# Changes to a minibinder against a DsrE family protein

The target was a DsrE family protein from an Archaeoglobi archaeon.

Target sequence: MKMNNSILLCLTVGPYGHEDAFAAIALGNAILARDMEISIVLRDDGVYVAHRDQDPSKIGVPNNLDVLRDFMELGGKVYVSESDMRERGLKKEDLVDGVELISSYLELIESHDVILTF

Starting binder sequence: SETPEEKVERRRLSAEIERLLEEIEKKDPELAKILRPAAKANIGTIEQMQQFVKLLEMVKAAL

The two are predicted to dock like this:
Amino acid sequence: MKMNNSILLCLTVGPYGHEDAFAAIALGNAILARDMEISIVLRDDGVYVAHRDQDPSKIGVPNNLDVLRDFMELGGKVYVSESDMRERGLKKEDLVDGVELISSYLELIESHDVILTF
Amino acid sequence: SETPEEKVERRRLSAEIERLLEEIEKKDPELAKILRPAAKANIGTIEQMQQFVKLLEMVKAAL
């Protein structure tokens, strides 16, 4: 059986003041645009990247949430660490629609060929 | 501090990353513009660099 060529981007830093979050999501979009498969998992402070209260219209700056929504519209899967949400007091209703909560980061890693960490 | 063996491997991986980025850039310069910032985020540990080489190999093969 042919090995799955799946890529997982592990994003561990928050949405603003960190070029790494933007770089990771931009990479995800670029890969999807070229008909390759790629997924994102939000861990640690990265869980804030999916928070719906990141309204850029109030401050006029680019919104990593907009690029994350583009990623999902292109068919990218976004996973969010359930335990990291709990540690930060976040609930699913705080996050944009379309994300999938996971309880086992190890199982997710084991199902992907390449893991990049930001 | 890093061992001599780790320093050699890091240099090898850094050169491989640049070589792969240059190859990708020839075929898809817009993708290379996105890959270069991602590479900077992933040249911390030897493991991160190894994973980034694997990504670049997959991308190159798909182009």

However plausible they seem, all structures and binding effects here were computed, not measured.

## E30D, K54E and M58W

Following E30D, K54E and M58W, the binder was predicted to bind more weakly, and the starting design remained the parent. In binder helix 3, E54 lost the lysine's hydrogen bond to the backbone of target D113. W58 reached target I31 and M36, beyond the methionine's range, but binder V59 lost M36. Position 30 in helix 2 still only grazed target R34. No change could be blamed individually.

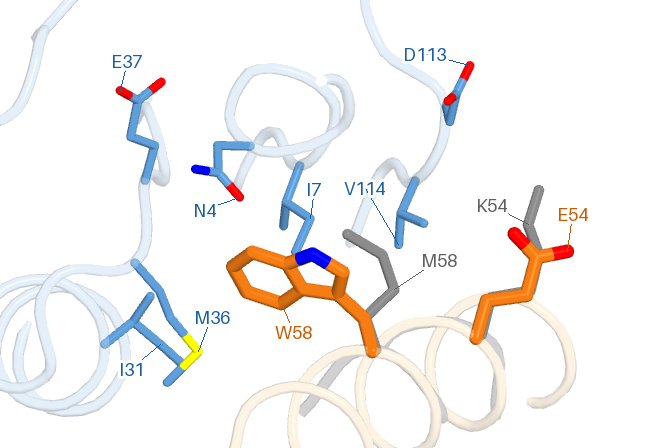
M58W and K54E near target I7, I31, M36, D113 and V114, with old side chains gray, new ones orange and target residues blue. Each close-up shows one of several predicted models, with close polar atoms joined by dashes; the discussion ignores those that don't recur across predictions.

## N42S

With N42S, the binder was expected to bind more tightly, and this mutant became the parent. This loop position traded a hydrogen bond to the backbone of target T117 for contact with F118. Binder A38 and A41 also gained contacts with target L27 and D20, respectively, suggesting that the smaller serine let helix 2 settle closer.

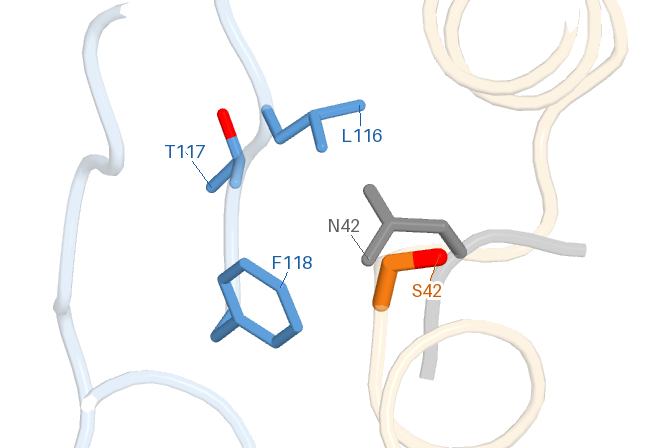
N42S beside target L116, T117 and F118.

## L55F

Next came L55F, which left predicted binding about the same and was not kept. The helix 3 leucine lay against target I7 and L116, and phenylalanine added L27 and I31. This hydrophobic patch apparently had room for a ring, although the extra contact brought no clear benefit.

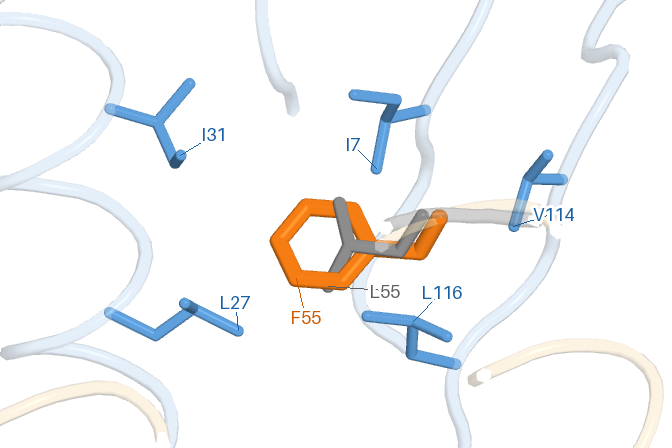
L55F among target I7, L27, I31, V114 and L116.

## A41D

Relative to the parent, A41D made the modelled interaction far weaker. The helix 2 alanine had nestled against target D20 and F118, whereas aspartate found no lasting contact. Binder I34 also lost target A26, and binder A38 lost target L27. A carboxylate was probably unwelcome beside another acid and an aromatic ring.

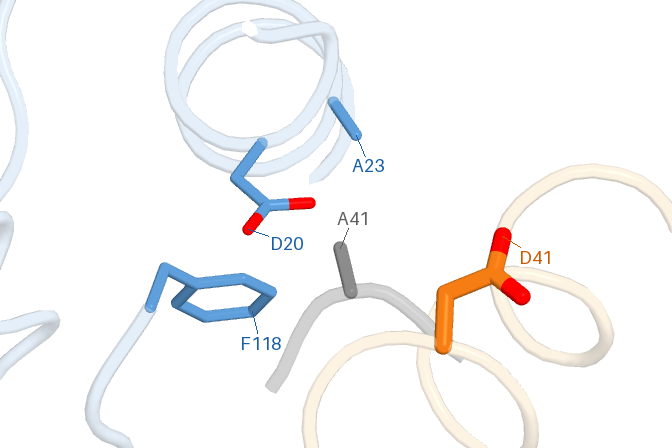
A41D with target D20, A23 and F118.

## V59T

As for the V59T mutant, it was predicted to bind about as well as the parent, which stayed in place. Valine in helix 3 rested on target M36, while the similarly sized but more polar threonine only brushed I31 and M36. That valine contact therefore seemed to contribute little.

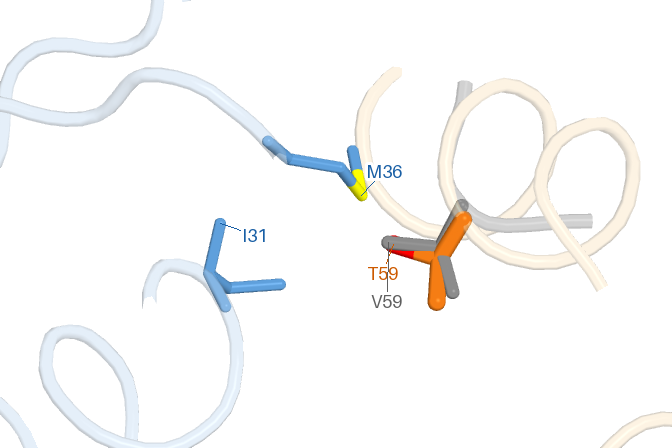
V59T beside target I31 and M36.

## A38W

Following A38W, the binder was predicted to bind far more weakly. Alanine in helix 2 had touched target L27, and tryptophan added A23, A24 and F118. However, binder A41 lost target D20 and F118, and binder I34 lost target A26. The bulky indole likely propped the helix away from the surface.

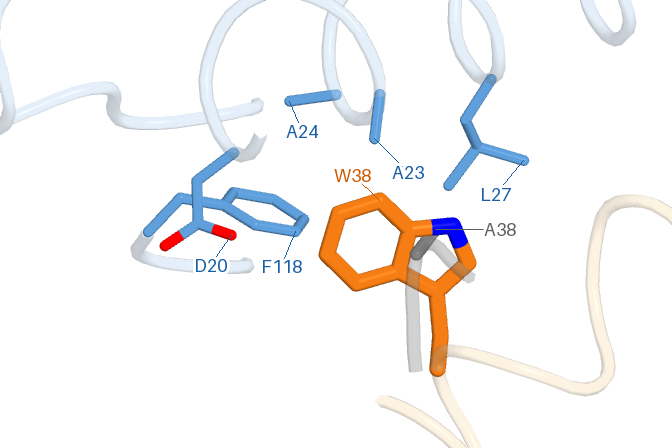
A38W among target D20, A23, A24, L27 and F118.

## D28S, F52A and L55M

With D28S, F52A and L55M, the binder was expected to bind much less tightly. At loop position 28, a salt bridge to target R34 became a hydrogen bond. In helix 3, A52 scarcely reached target L116, which phenylalanine had covered, and M55 exchanged target I7 for L27. Losing charge pairing and hydrophobic cover could both have mattered, but their effects were not separated.

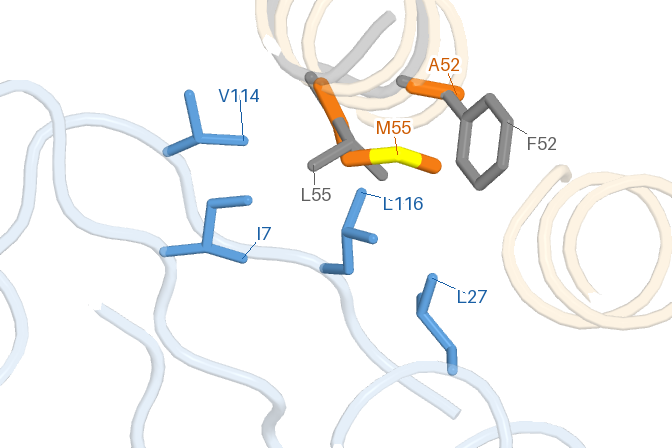
L55M and F52A with target I7, L27, V114 and L116.

## A41P

Next came A41P, which greatly worsened predicted binding. Proline retained the alanine's contacts with target D20 and F118, although binder I34 lost target A26. The contacts explained little of so large a drop. Proline lacks a backbone amide hydrogen and may have distorted the end of helix 2.

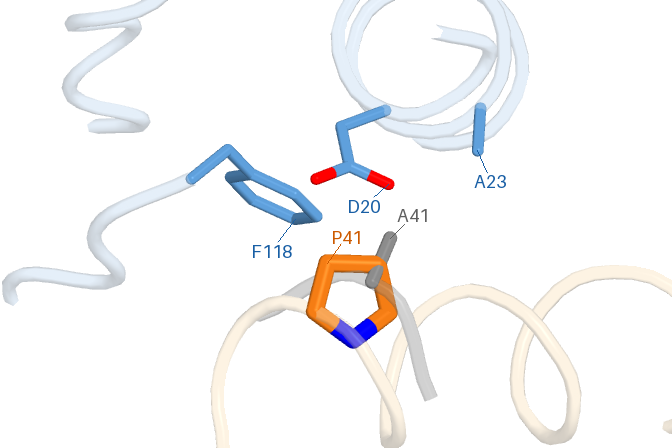
A41P beside target D20, A23 and F118.

## F52Y, L55I and A62R

Relative to the parent, F52Y, L55I and A62R in helix 3 made the computed interaction weaker. Y52 stayed on target L116, and I55 added target V114 to the leucine's partners. R62 kept the alanine's contact with target M36 and hydrogen bonded to the backbone of R34 and D35. These gains did not explain the decline.

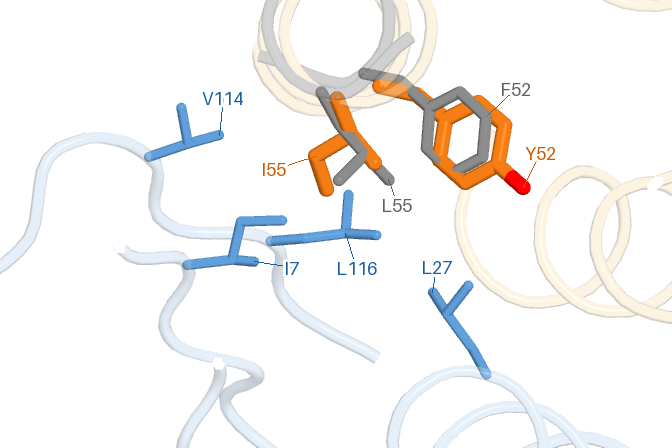
L55I and F52Y near target I7, L27, V114 and L116.

## S42D

As for the S42D mutant, its predicted binding was far worse. The loop serine had leaned on target F118, but aspartate made no stable contact, and helix 2 lost contacts with target D20, A26 and L27. As at position 41, a negative charge may have been too costly to bury near target F118.

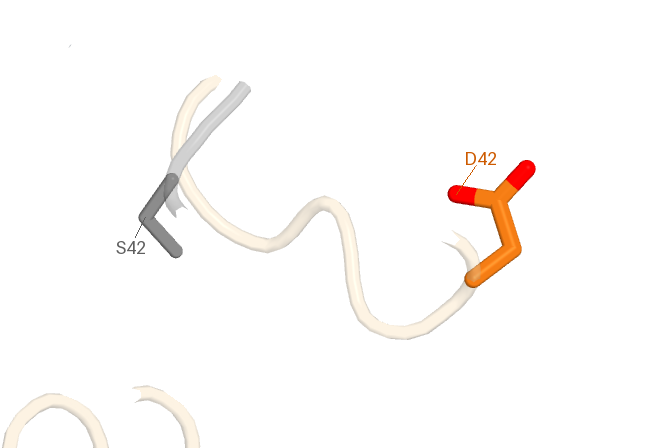
S42D, with the old binder laid onto the new pose and no target residue close enough to draw.

## E30K

Following E30K, the binder was predicted to bind about as strongly as before, and the parent was retained. Glutamate and lysine alike only skimmed target R34 from helix 2. The position was probably too peripheral for charge reversal to matter.

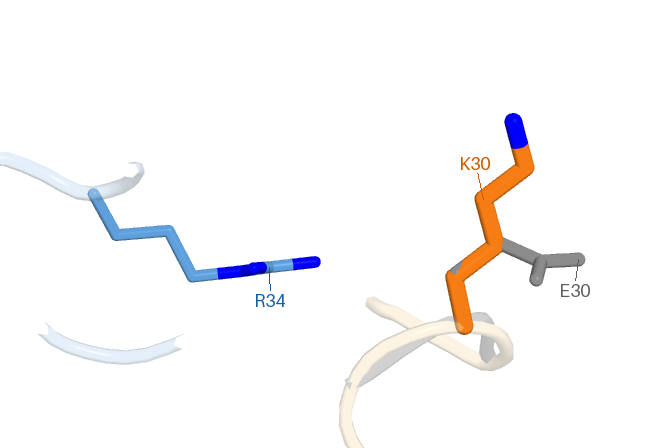
E30K near target R34.

## L55Y

With L55Y, the binder was expected to bind far less tightly. Tyrosine kept the leucine's contacts with target I7 and L116 and added L27, while binder V59 lost target M36. Since phenylalanine had been tolerated here, the likely problem was the hydroxyl, which is costly to bury among nonpolar side chains.

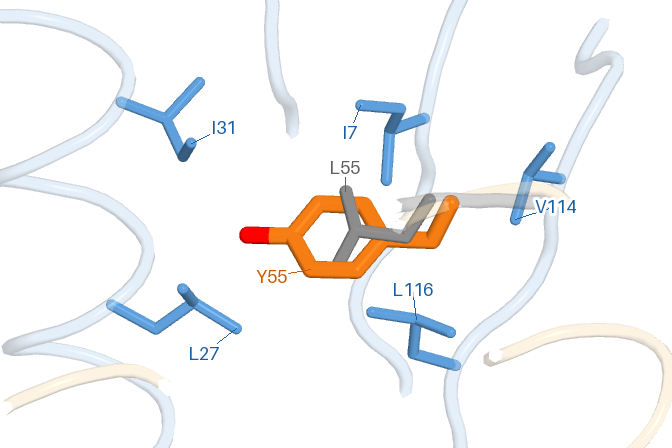
L55Y among target I7, L27, I31, V114 and L116.

## L31A, Q48W and V59R

Next came L31A, Q48W and V59R, which together made modelled binding much worse. In helix 2, A31 gave up the leucine's contact with target R34. In helix 3, R59 hardly reached the valine's partner, target M36, while W48 preserved a hydrogen bond to the backbone of target T117 and added L116 and F118. Binder A41 lost target D20 and F118, perhaps crowded out by the tryptophan, though no mutant isolated that change.

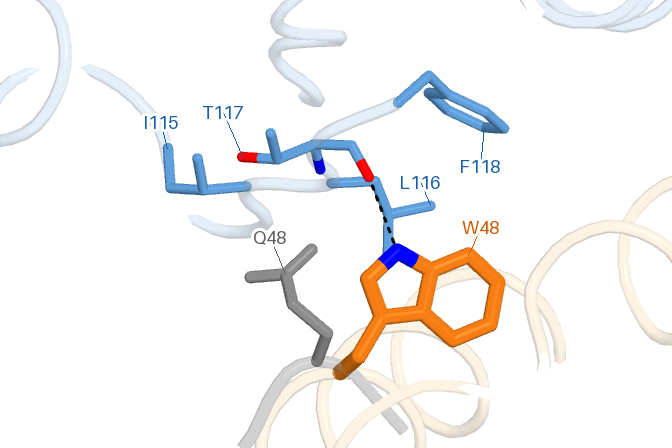
Q48W beside target I115, L116, T117 and F118.

## K7A, L35A and M58I

Relative to the parent, K7A, L35A and M58I made the predicted interaction stronger, and all were carried forward. Position 7 in helix 1 had no persistent target contact before or after. A35 in helix 2 largely withdrew from target L27, while I58 kept target I7 and added N5.

Elsewhere, binder L31, S42 and I43 gained target A30, L116 and F118, respectively, although binder L55 lost L116. The binder may have reseated more snugly, but the credit belonged to the changes as a set.

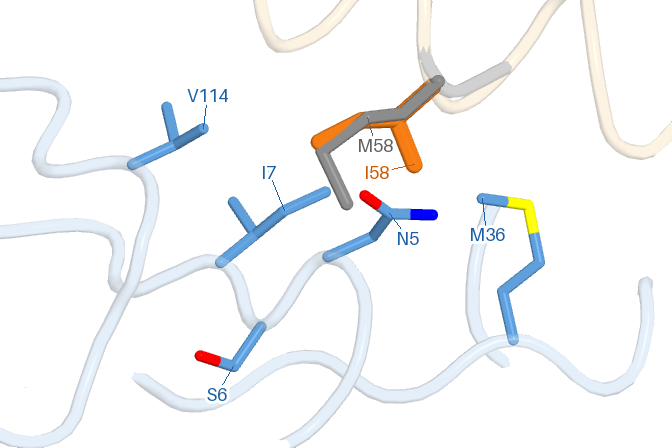
M58I with target N5, S6, I7, M36 and V114.

## L55V, I58Y and A62I

As for the mutant carrying L55V, I58Y and A62I, it was predicted to bind worse than the new parent. The shorter V55 held target I7 but lost L27. Y58 spread onto target M36 and V114, and I62 reached target R34, while binder L31 lost target A30 and binder V59 lost target M36. Added bulk late in helix 3 may have displaced existing contacts, though shortening position 55 could also have contributed.

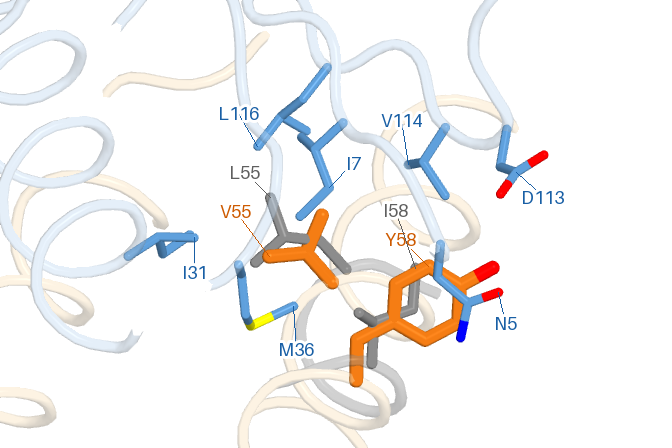
I58Y and L55V near target N5, I7, M36, V114 and L116.

## Q51F

Following Q51F, the binder was expected to bind about as strongly as before, so the change was not kept. The helix 3 glutamine had hydrogen bonded to the backbone of target I115. Phenylalanine instead lay across V114, I115 and L116, and binder I43 lost target F118. The new hydrophobic contact seemed roughly to offset the losses.

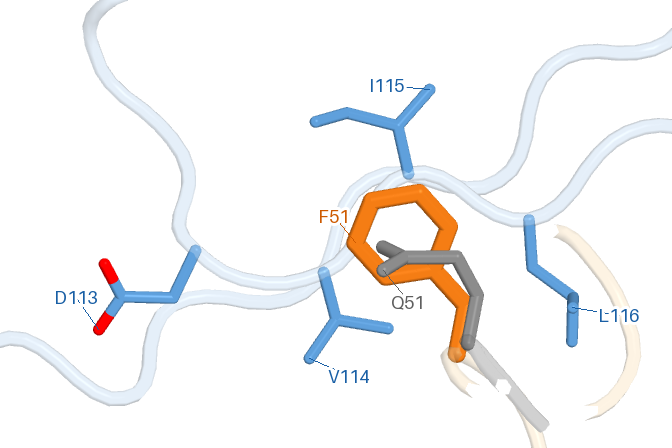
Q51F beside target D113, V114, I115 and L116.

## Final design

The best design combined N42S with K7A, L35A and M58I. It was predicted to bind far better than the starting binder, and its interface was modelled with confidence.

Final binder sequence: SETPEEAVERRRLSAEIERLLEEIEKKDPELAKIARPAAKASIGTIEQMQQFVKLLEIVKAAL

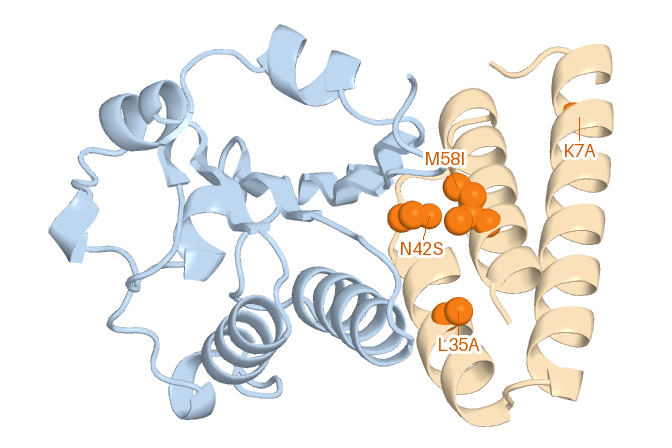
The whole final complex, with the target pale blue, the binder pale orange and side chains that differ from the start as orange spheres.

## What this target wants from a binder

The predictions favored a close, mostly hydrophobic fit, and extra contacts alone did not signal improvement. Binder L31, I34 and A38 covered the target helix around A26, L27 and A30, with binder D28 forming a salt bridge to target R34. Near target D20 and F118, small uncharged side chains did best: alanine at binder positions 38 and 41, and serine at 42.

Along the target strand from V114 to F118, the favored design hydrogen bonded to the backbone through binder I43, Q48 and Q51, and placed binder F52 on target L116. Position 55 suited leucine or phenylalanine, facing target I7 and L27. Isoleucine at 58 and alanine at 35 were favored as part of a combined change, while positions 30, 51 and 59 each tolerated a substitution.

The predictions argued most clearly against tryptophan at 38, aspartate at 41 or 42, proline at 41 and tyrosine at 55.